Designing a minibinder for a PTS EIIA protein

A methionine, flexible and oily, sits on a helix of the target, in a site that mixes hydrocarbon with charged side chains. The target is a PTS EIIA type-2 domain-containing protein from Mammaliicoccus, possibly a single domain of it, and the binder has 78 residues. All structures and binding outcomes here are computed predictions, not measurements.

Target sequence: MNKNLFHEIQTKNTLYQDVIKEIGHQLKKDNTIKSHDNYFQEVLSREKDGNIEIFPEVILPHIQSENILETTIYLIKGKNDLIKWHNKPLKLIVLLNLKPNEDPEVLIEIQTFMRNLAEESYVETLIK

Starting binder: MSVDTEFEIWLPEEIMEIFKKSGRPKKGLENVKSELEYYERKVKEDPSNEELKEILEELKKLYKEAKEIYKEYKKKNQ

In silico complex, binder last:
């Protein structure tokens, strides 16, 4: 429904940190974040503070901060080779970027998406 | 509570549900514990922030629930 919310990316980058830099650059170019450097640090810091692997080879990095100007969800896959994270291949990265004080209707849409992620068959459709 | 506070509590709950449904409640418990530790640091850094304290208190409730889920899982797998 909200096409500005969901973004599908196939990346040639094969290292997680390089993927986050690529996404941060795109977000800055699109004026959806204030600072590329702050974005990179925020994502990596949040990962350090939580276990983001929600299924084998599927991770859910997520941040909410004043640096986020537009709420987005990125569904990221490697184009030619799987992305490496902590020396493990990833089939999918689900990257959540939330602005503060988001519209409740948008939050409900994200909640619906998150509930679908609890169904392994749904996650398989995102991987394919 | 504010919409932002609701989301910060709600997201760890949905992540715990993913781990529960996939038969990995120990990882779910570990994830909630990590969220607790993160917010404990944030509250220490900004002790006048009532929103952070609300998040922390709700995460403590989730952590208690996550421990019970893991305990029940262990009983079934004896």
């Amino acid at each position: 429904m909200n096409k500005n919310l969901f973004h599908e990316i196939q990346t040639k980058n094969t290292l997680y940190q390089d993927v986050i830099k690529e996404i941060g650059h795109q977000l800055k170019k699109d004026n959806t974040i204030k600072s590329h450097d702050n974005y990179f640090q925020e994502v990596l810091s949040r990962e350090k503070d939580g276990n983001i692997e929600i299924f084998p080879e599927v991770i859910l990095p997520h941040i909410q901060s004043e640096n986020i100007l537009e709420t987005t969800i990125y569904l990221i896959k490697g184009k030619n080779d799987l992305i490496k994270w902590h020396n493990k291949p990833l089939k999918l990265i689900v990257l959540l970027n939330l602005k503060p004080n988001e519209d409740p209707e948008v939050l409900i849409e994200i909640q619906t998406f998150m509930r679908n992620l609890a169904e392994e068959s749904y996650v398989e459709t995102l991987i394919k | 509570m504010s919409v932002d506070t609701e989301f910060e509590i709600w997201l760890p709950e949905e992540i715990m549900e993913i781990f529960k449904k996939s038969g990995r409640p120990k990882k779910g418990l570990e994830n909630v514990k990590s969220e607790l530790e993160y917010y404990e640091r944030k509250v220490k850094e900004d002790p006048s922030n009532e929103e952070l304290k609300e998040i922390l208190e709700e995460l403590k409730k989730l952590y208690k629930e996550a421990k019970e889920i893991y305990k029940e899982y262990k009983k079934k797998n004896q």

Each candidate is compared with the working design, the best binder so far. Mutations are always in the binder, and the residues they contact are the target's.

How does Ile15 to Ser, in the first helix, look for binding?

Result: Poor; predicted binding deteriorates. Isoleucine rests against the target's Leu60, whereas serine only grazes Ile54. A small polar side chain probably leaves this hydrophobic patch underfilled.

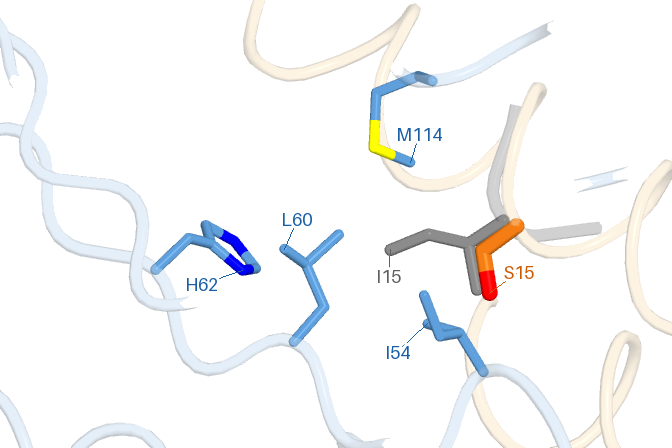
Ile15 to Ser near the target's Ile54, Leu60, His62 and Met114, with the old side chain gray, the new one orange and target residues blue. The close-ups each come from a single predicted structure, whose polar contacts are dashed; some don't hold up in repeat predictions, and the text doesn't count them.

Do Val3 to Phe and Leu11 to Lys, both in the first helix, improve binding?

Result: No, they bring a large predicted regression. Valine lay against the target's Leu107, and leucine against His62 and Met114, but the candidate cannot be placed reliably. Added bulk or a buried charge could each be responsible.

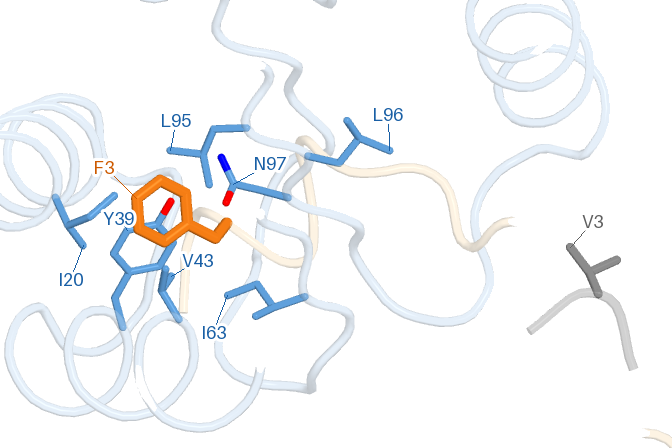
Val3 to Phe, laid onto the earlier design's pose, with target residues including Ile63, Leu95 and Leu96.

How would Tyr39 to Gln, in the second helix, change the interaction?

Result: It is predicted to strengthen it, and Gln39 enters the working design. Tyrosine only brushed the target's Arg46, and glutamine has no lasting partner, so the contacts do not explain the gain.

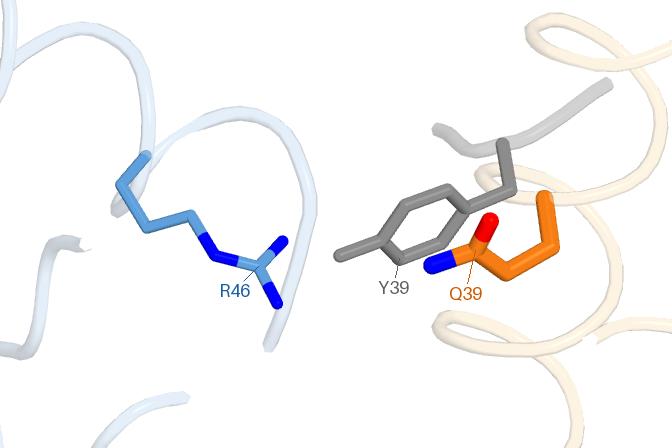
Tyr39 to Gln beside the target's Arg46.

Do Glu8 to Asp and Glu14 to Asp leave affinity intact?

Result: No, predicted affinity drops sharply. Glu8 lightly touched the target's Arg46 and Gln64, while Glu14 lay along Gln111, Met114 and Arg115, hydrogen-bonding to the glutamine and pairing with the arginine. No dependable binding arrangement emerges. Aspartate keeps the charge but is a carbon shorter, so reach may matter at either position.

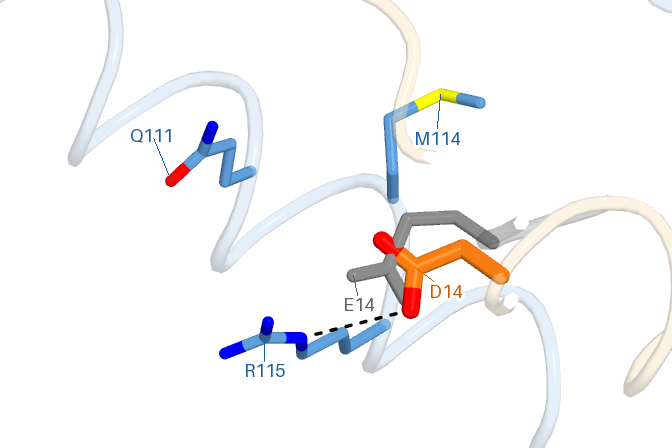
Glu14 to Asp with the target's Gln111, Met114 and Arg115.

Glu14 to Ile with Ser22 to Gln: good idea or bad idea?

Result: Good idea; predicted affinity rises, and both mutations are kept. Isoleucine gives up the salt bridge and hydrogen bond but still covers the target's Gln111, Met114 and Arg115, whose hydrocarbon portions plausibly suit it. Where serine hardly reached Phe55, Gln22 lies against the ring and hydrogen-bonds to the backbone of Ile54, as the binder's Arg24 had done. Either mutation could supply the gain.

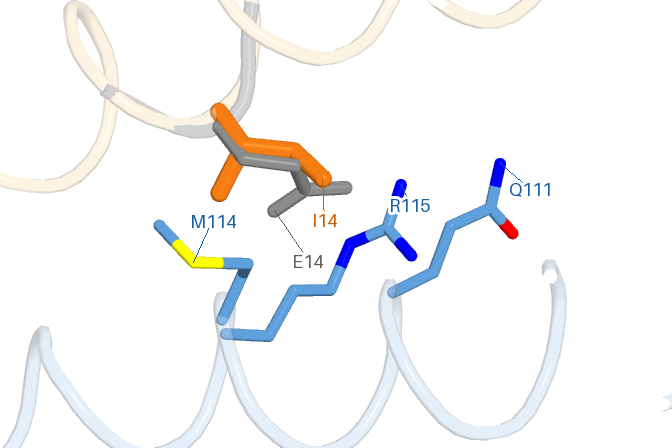
Glu14 to Ile with the target's Gln111, Met114 and Arg115.

Does a candidate with Asp4 to Asn and Glu35 to Pro bind more tightly?

Result: No, predicted binding is essentially unchanged, and neither is kept. Asp4 hydrogen-bonded to the target's Gln64 and the backbone of Asn101; Asn4 instead bonds to Gln111 through its own backbone. Proline, in the second helix, loses the salt bridge to Arg46. Rearranged contacts along the first helix may compensate.

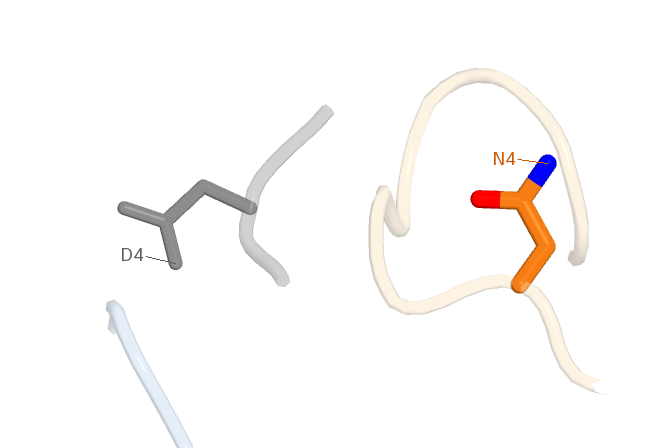
Asp4 to Asn, with the old binder laid onto the new pose and no target residue close enough to draw.

How does Trp10 to Phe, in the first helix, look?

Result: Poor; modelled binding weakens. Tryptophan spans the target's Leu107, Ile110 and Gln111, while phenylalanine meets Gln111 and Arg115. The smaller ring apparently leaves the leucine and isoleucine less well covered.

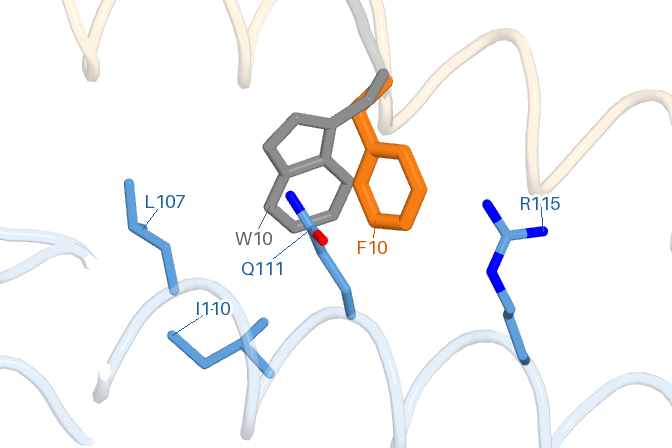
Trp10 to Phe among the target's Leu107, Ile110, Gln111 and Arg115.

Are Asp4 to Glu and Glu35 to Leu an improvement?

Result: No, a predicted regression. Glu4 stays near the target's Gln64, Pro100 and Asn101, though it now bonds to Gln64 through its backbone. Leu35 trades the Arg46 salt bridge for a glancing contact with Asp49, and the binder's Arg41 loses its pairing with that aspartate. These losses may contribute, although the Arg46 bridge also vanished with proline at no net cost.

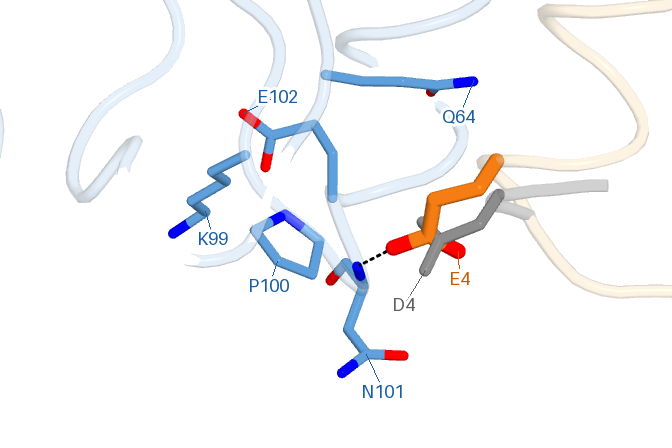
Asp4 to Glu beside the target's Gln64, Pro100 and Asn101.

How would Glu37 to Lys, in the second helix, change the interaction?

Result: It is expected to strengthen it, so Lys37 joins the working design. Glutamate had no steady partner, but lysine lies against the target's Asp49. No salt bridge appears, yet a positive charge probably suits this acidic neighbor better. The binder's Glu8 and Glu35 also gain hydrogen bonds, to Gln64 and His62 respectively.

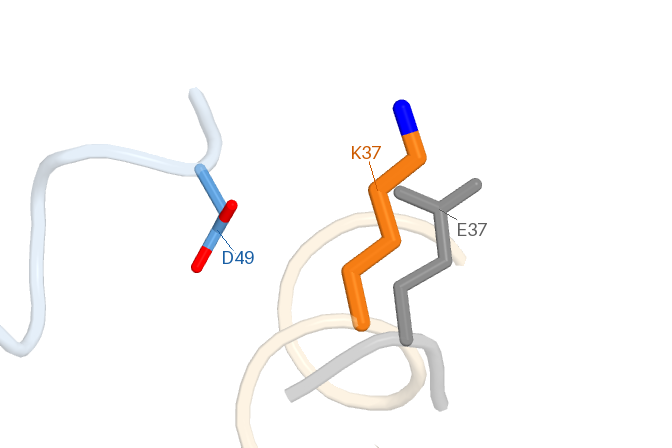
Glu37 to Lys beside the target's Asp49.

Do Phe19 to Ala and Arg41 to Ile leave affinity intact?

Result: Yes, predicted affinity is about the same, and the working design stays as it is. Phenylalanine touched the target's Glu53 and Ile54, while arginine paired with Asp49 and bonded to the backbone of Ser45. Neither replacement holds a contact, which suggests that these interactions are dispensable.

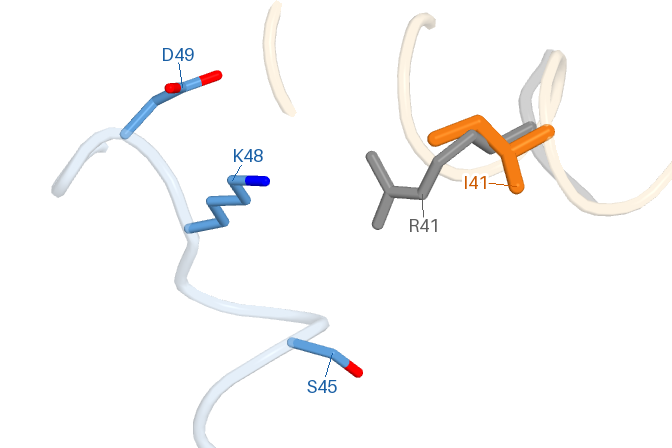
Arg41 to Ile near the target's Ser45, Lys48 and Asp49.

Trp10 to Phe, now with Lys37 present: good idea or bad idea?

Result: Bad idea; predicted binding falls steeply. Tryptophan touches the target's Ile110 and Gln111, and phenylalanine retains only Gln111. Contact with Ile110 disappears in both backgrounds, which argues for the larger ring.

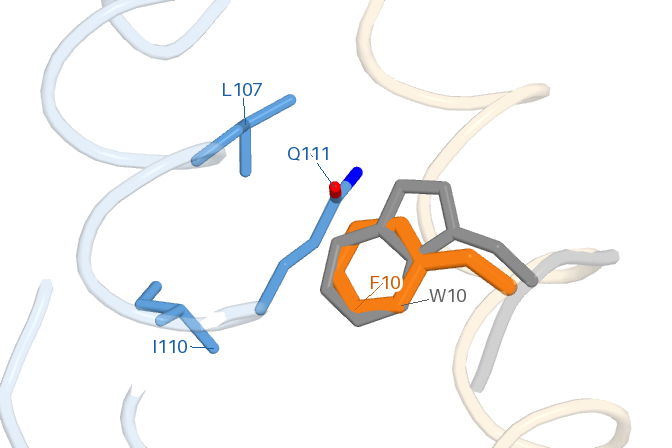
Trp10 to Phe with the target's Leu107, Ile110 and Gln111.

Does a candidate with Leu11 to His and Ile14 to Glu bind more tightly?

Result: No; predicted binding is weaker. Histidine loses leucine's contacts with the target's His62 and Met114. Glu14 restores the Arg115 salt bridge but leaves Met114, and the binder shifts position. Uncovering the methionine is a plausible cause, though the blame cannot be divided between the mutations.

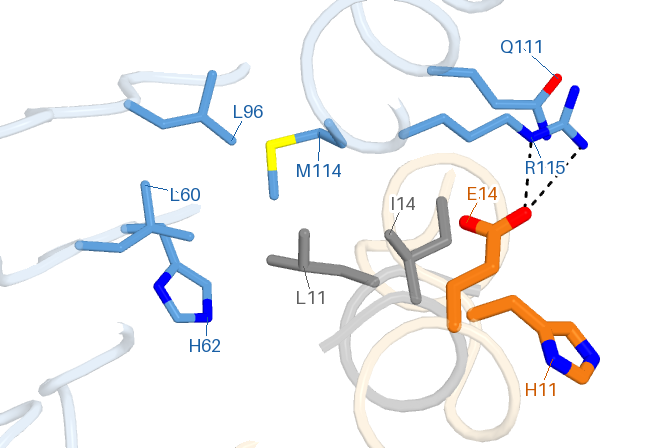
Ile14 to Glu and Leu11 to His near the target's His62, Met114 and Arg115.

How does Glu17 to Gln, in the first helix, look?

Result: Unremarkable, with predicted binding about level, and Glu17 stays. The neutral amide loses the salt bridge to the target's Arg115. Such pairs can contribute little when water competes for both charges, as may happen here.

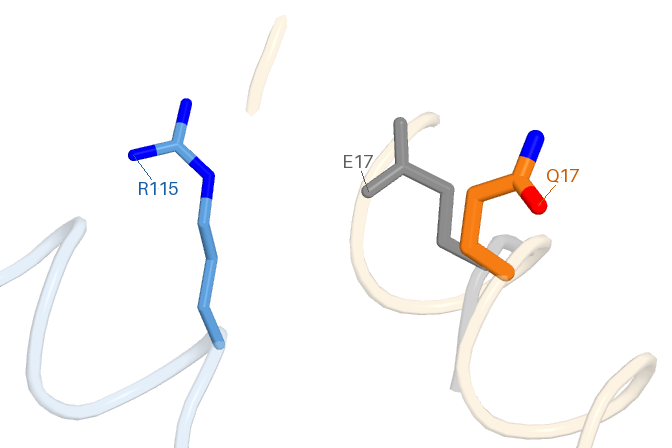
Glu17 to Gln beside the target's Arg115.

Is Glu35 to Trp an improvement?

Result: No, it is a severe predicted regression. Glutamate pairs with the target's Arg46 and hydrogen-bonds to His62; tryptophan merely leans on both. The binder's Lys37 also leaves Asp49. Since the proline candidate managed without the salt bridge, a bulky ring in a polar spot may be the greater problem.

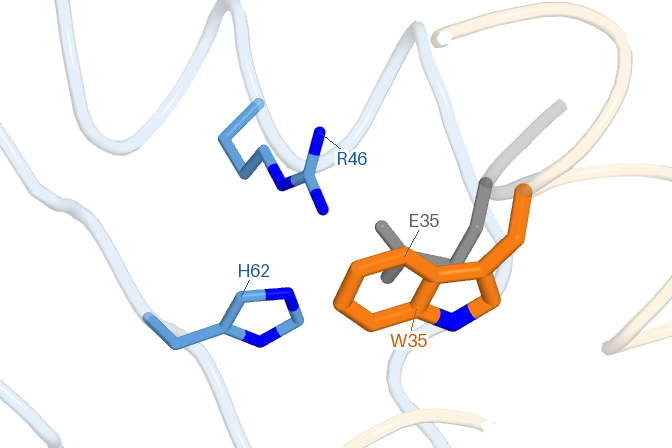
Glu35 to Trp with the target's Arg46 and His62.

How would Phe19 to Leu and Ser34 to Gly change the interaction?

Result: They are predicted to strengthen it, and both are carried forward. Leucine keeps the contact with the target's Ile54 but releases Glu53. Serine bonded to the backbone of Asp49 and touched Gly50, whereas glycine only skims them. The binder's Lys27 and Asn31 gain contacts with Asn51, so smaller side chains may let the second helix settle against this loop. Neither mutation is tested alone.

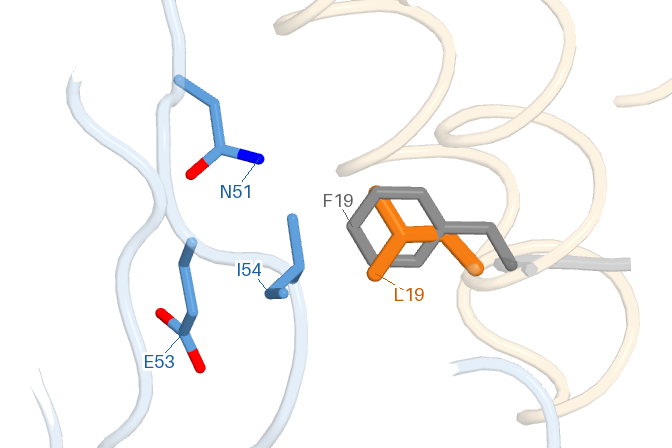
Phe19 to Leu near the target's Asn51, Glu53 and Ile54.

Does Glu8 to Gln leave affinity intact?

Result: Yes, predicted affinity holds steady, and Glu8 is retained. Glutamine gives up the salt bridge to the target's Arg46 and the hydrogen bond to Gln64, but still rests against Gln64. The charge seems optional here, at least when the length is preserved.

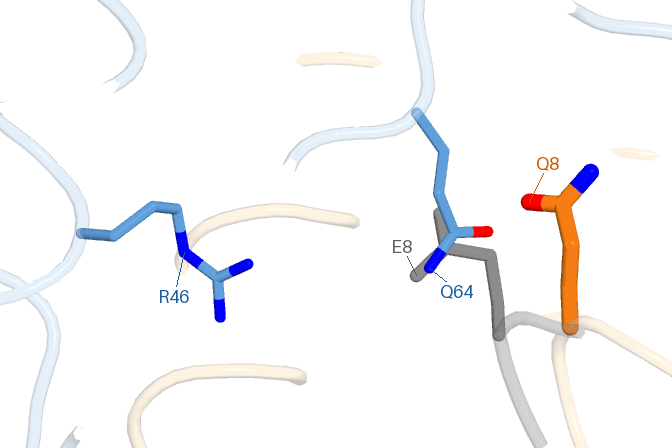
Glu8 to Gln with the target's Arg46 and Gln64.

The best design overall carries Glu14 to Ile, Phe19 to Leu, Ser22 to Gln, Ser34 to Gly, Glu37 to Lys and Tyr39 to Gln. It is predicted to bind far better than the starting binder, with a confidently modelled interface.

Final binder: MSVDTEFEIWLPEIIMEILKKQGRPKKGLENVKGELKYQERKVKEDPSNEELKEILEELKKLYKEAKEIYKEYKKKNQ

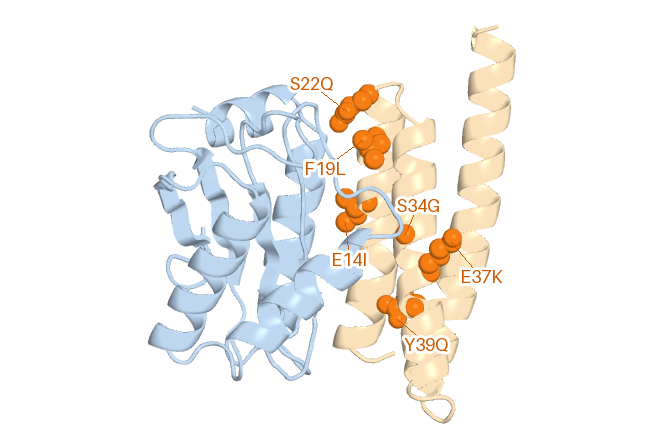
The whole final complex, with the target pale blue, the binder pale orange and side chains that differ from the start as orange spheres.

What does this target want? The predictions favor a hydrophobic face on the binder's first helix, with Trp10 against the target's Ile110 and Gln111, and Ile15 against Ile54 and Leu60. Paired mutations suggest keeping the binder's Leu11 and Ile14 over the target's Met114, and a glutamine at 22 to reach the backbone of Ile54.

On the second helix, they favor lysine at 37 beside the target's Asp49, glutamate at 35 facing Arg46 and His62, and glutamine at 39. Glycine at 34 is favored together with leucine at 19 on the first helix. The salt bridges from binder positions 8, 17 and 41 appear negotiable. The predictions count against a smaller ring at 10, serine at 15 and a bulky ring at 35 and, less certainly, against polar residues at 11 or aspartates at 8 and 14.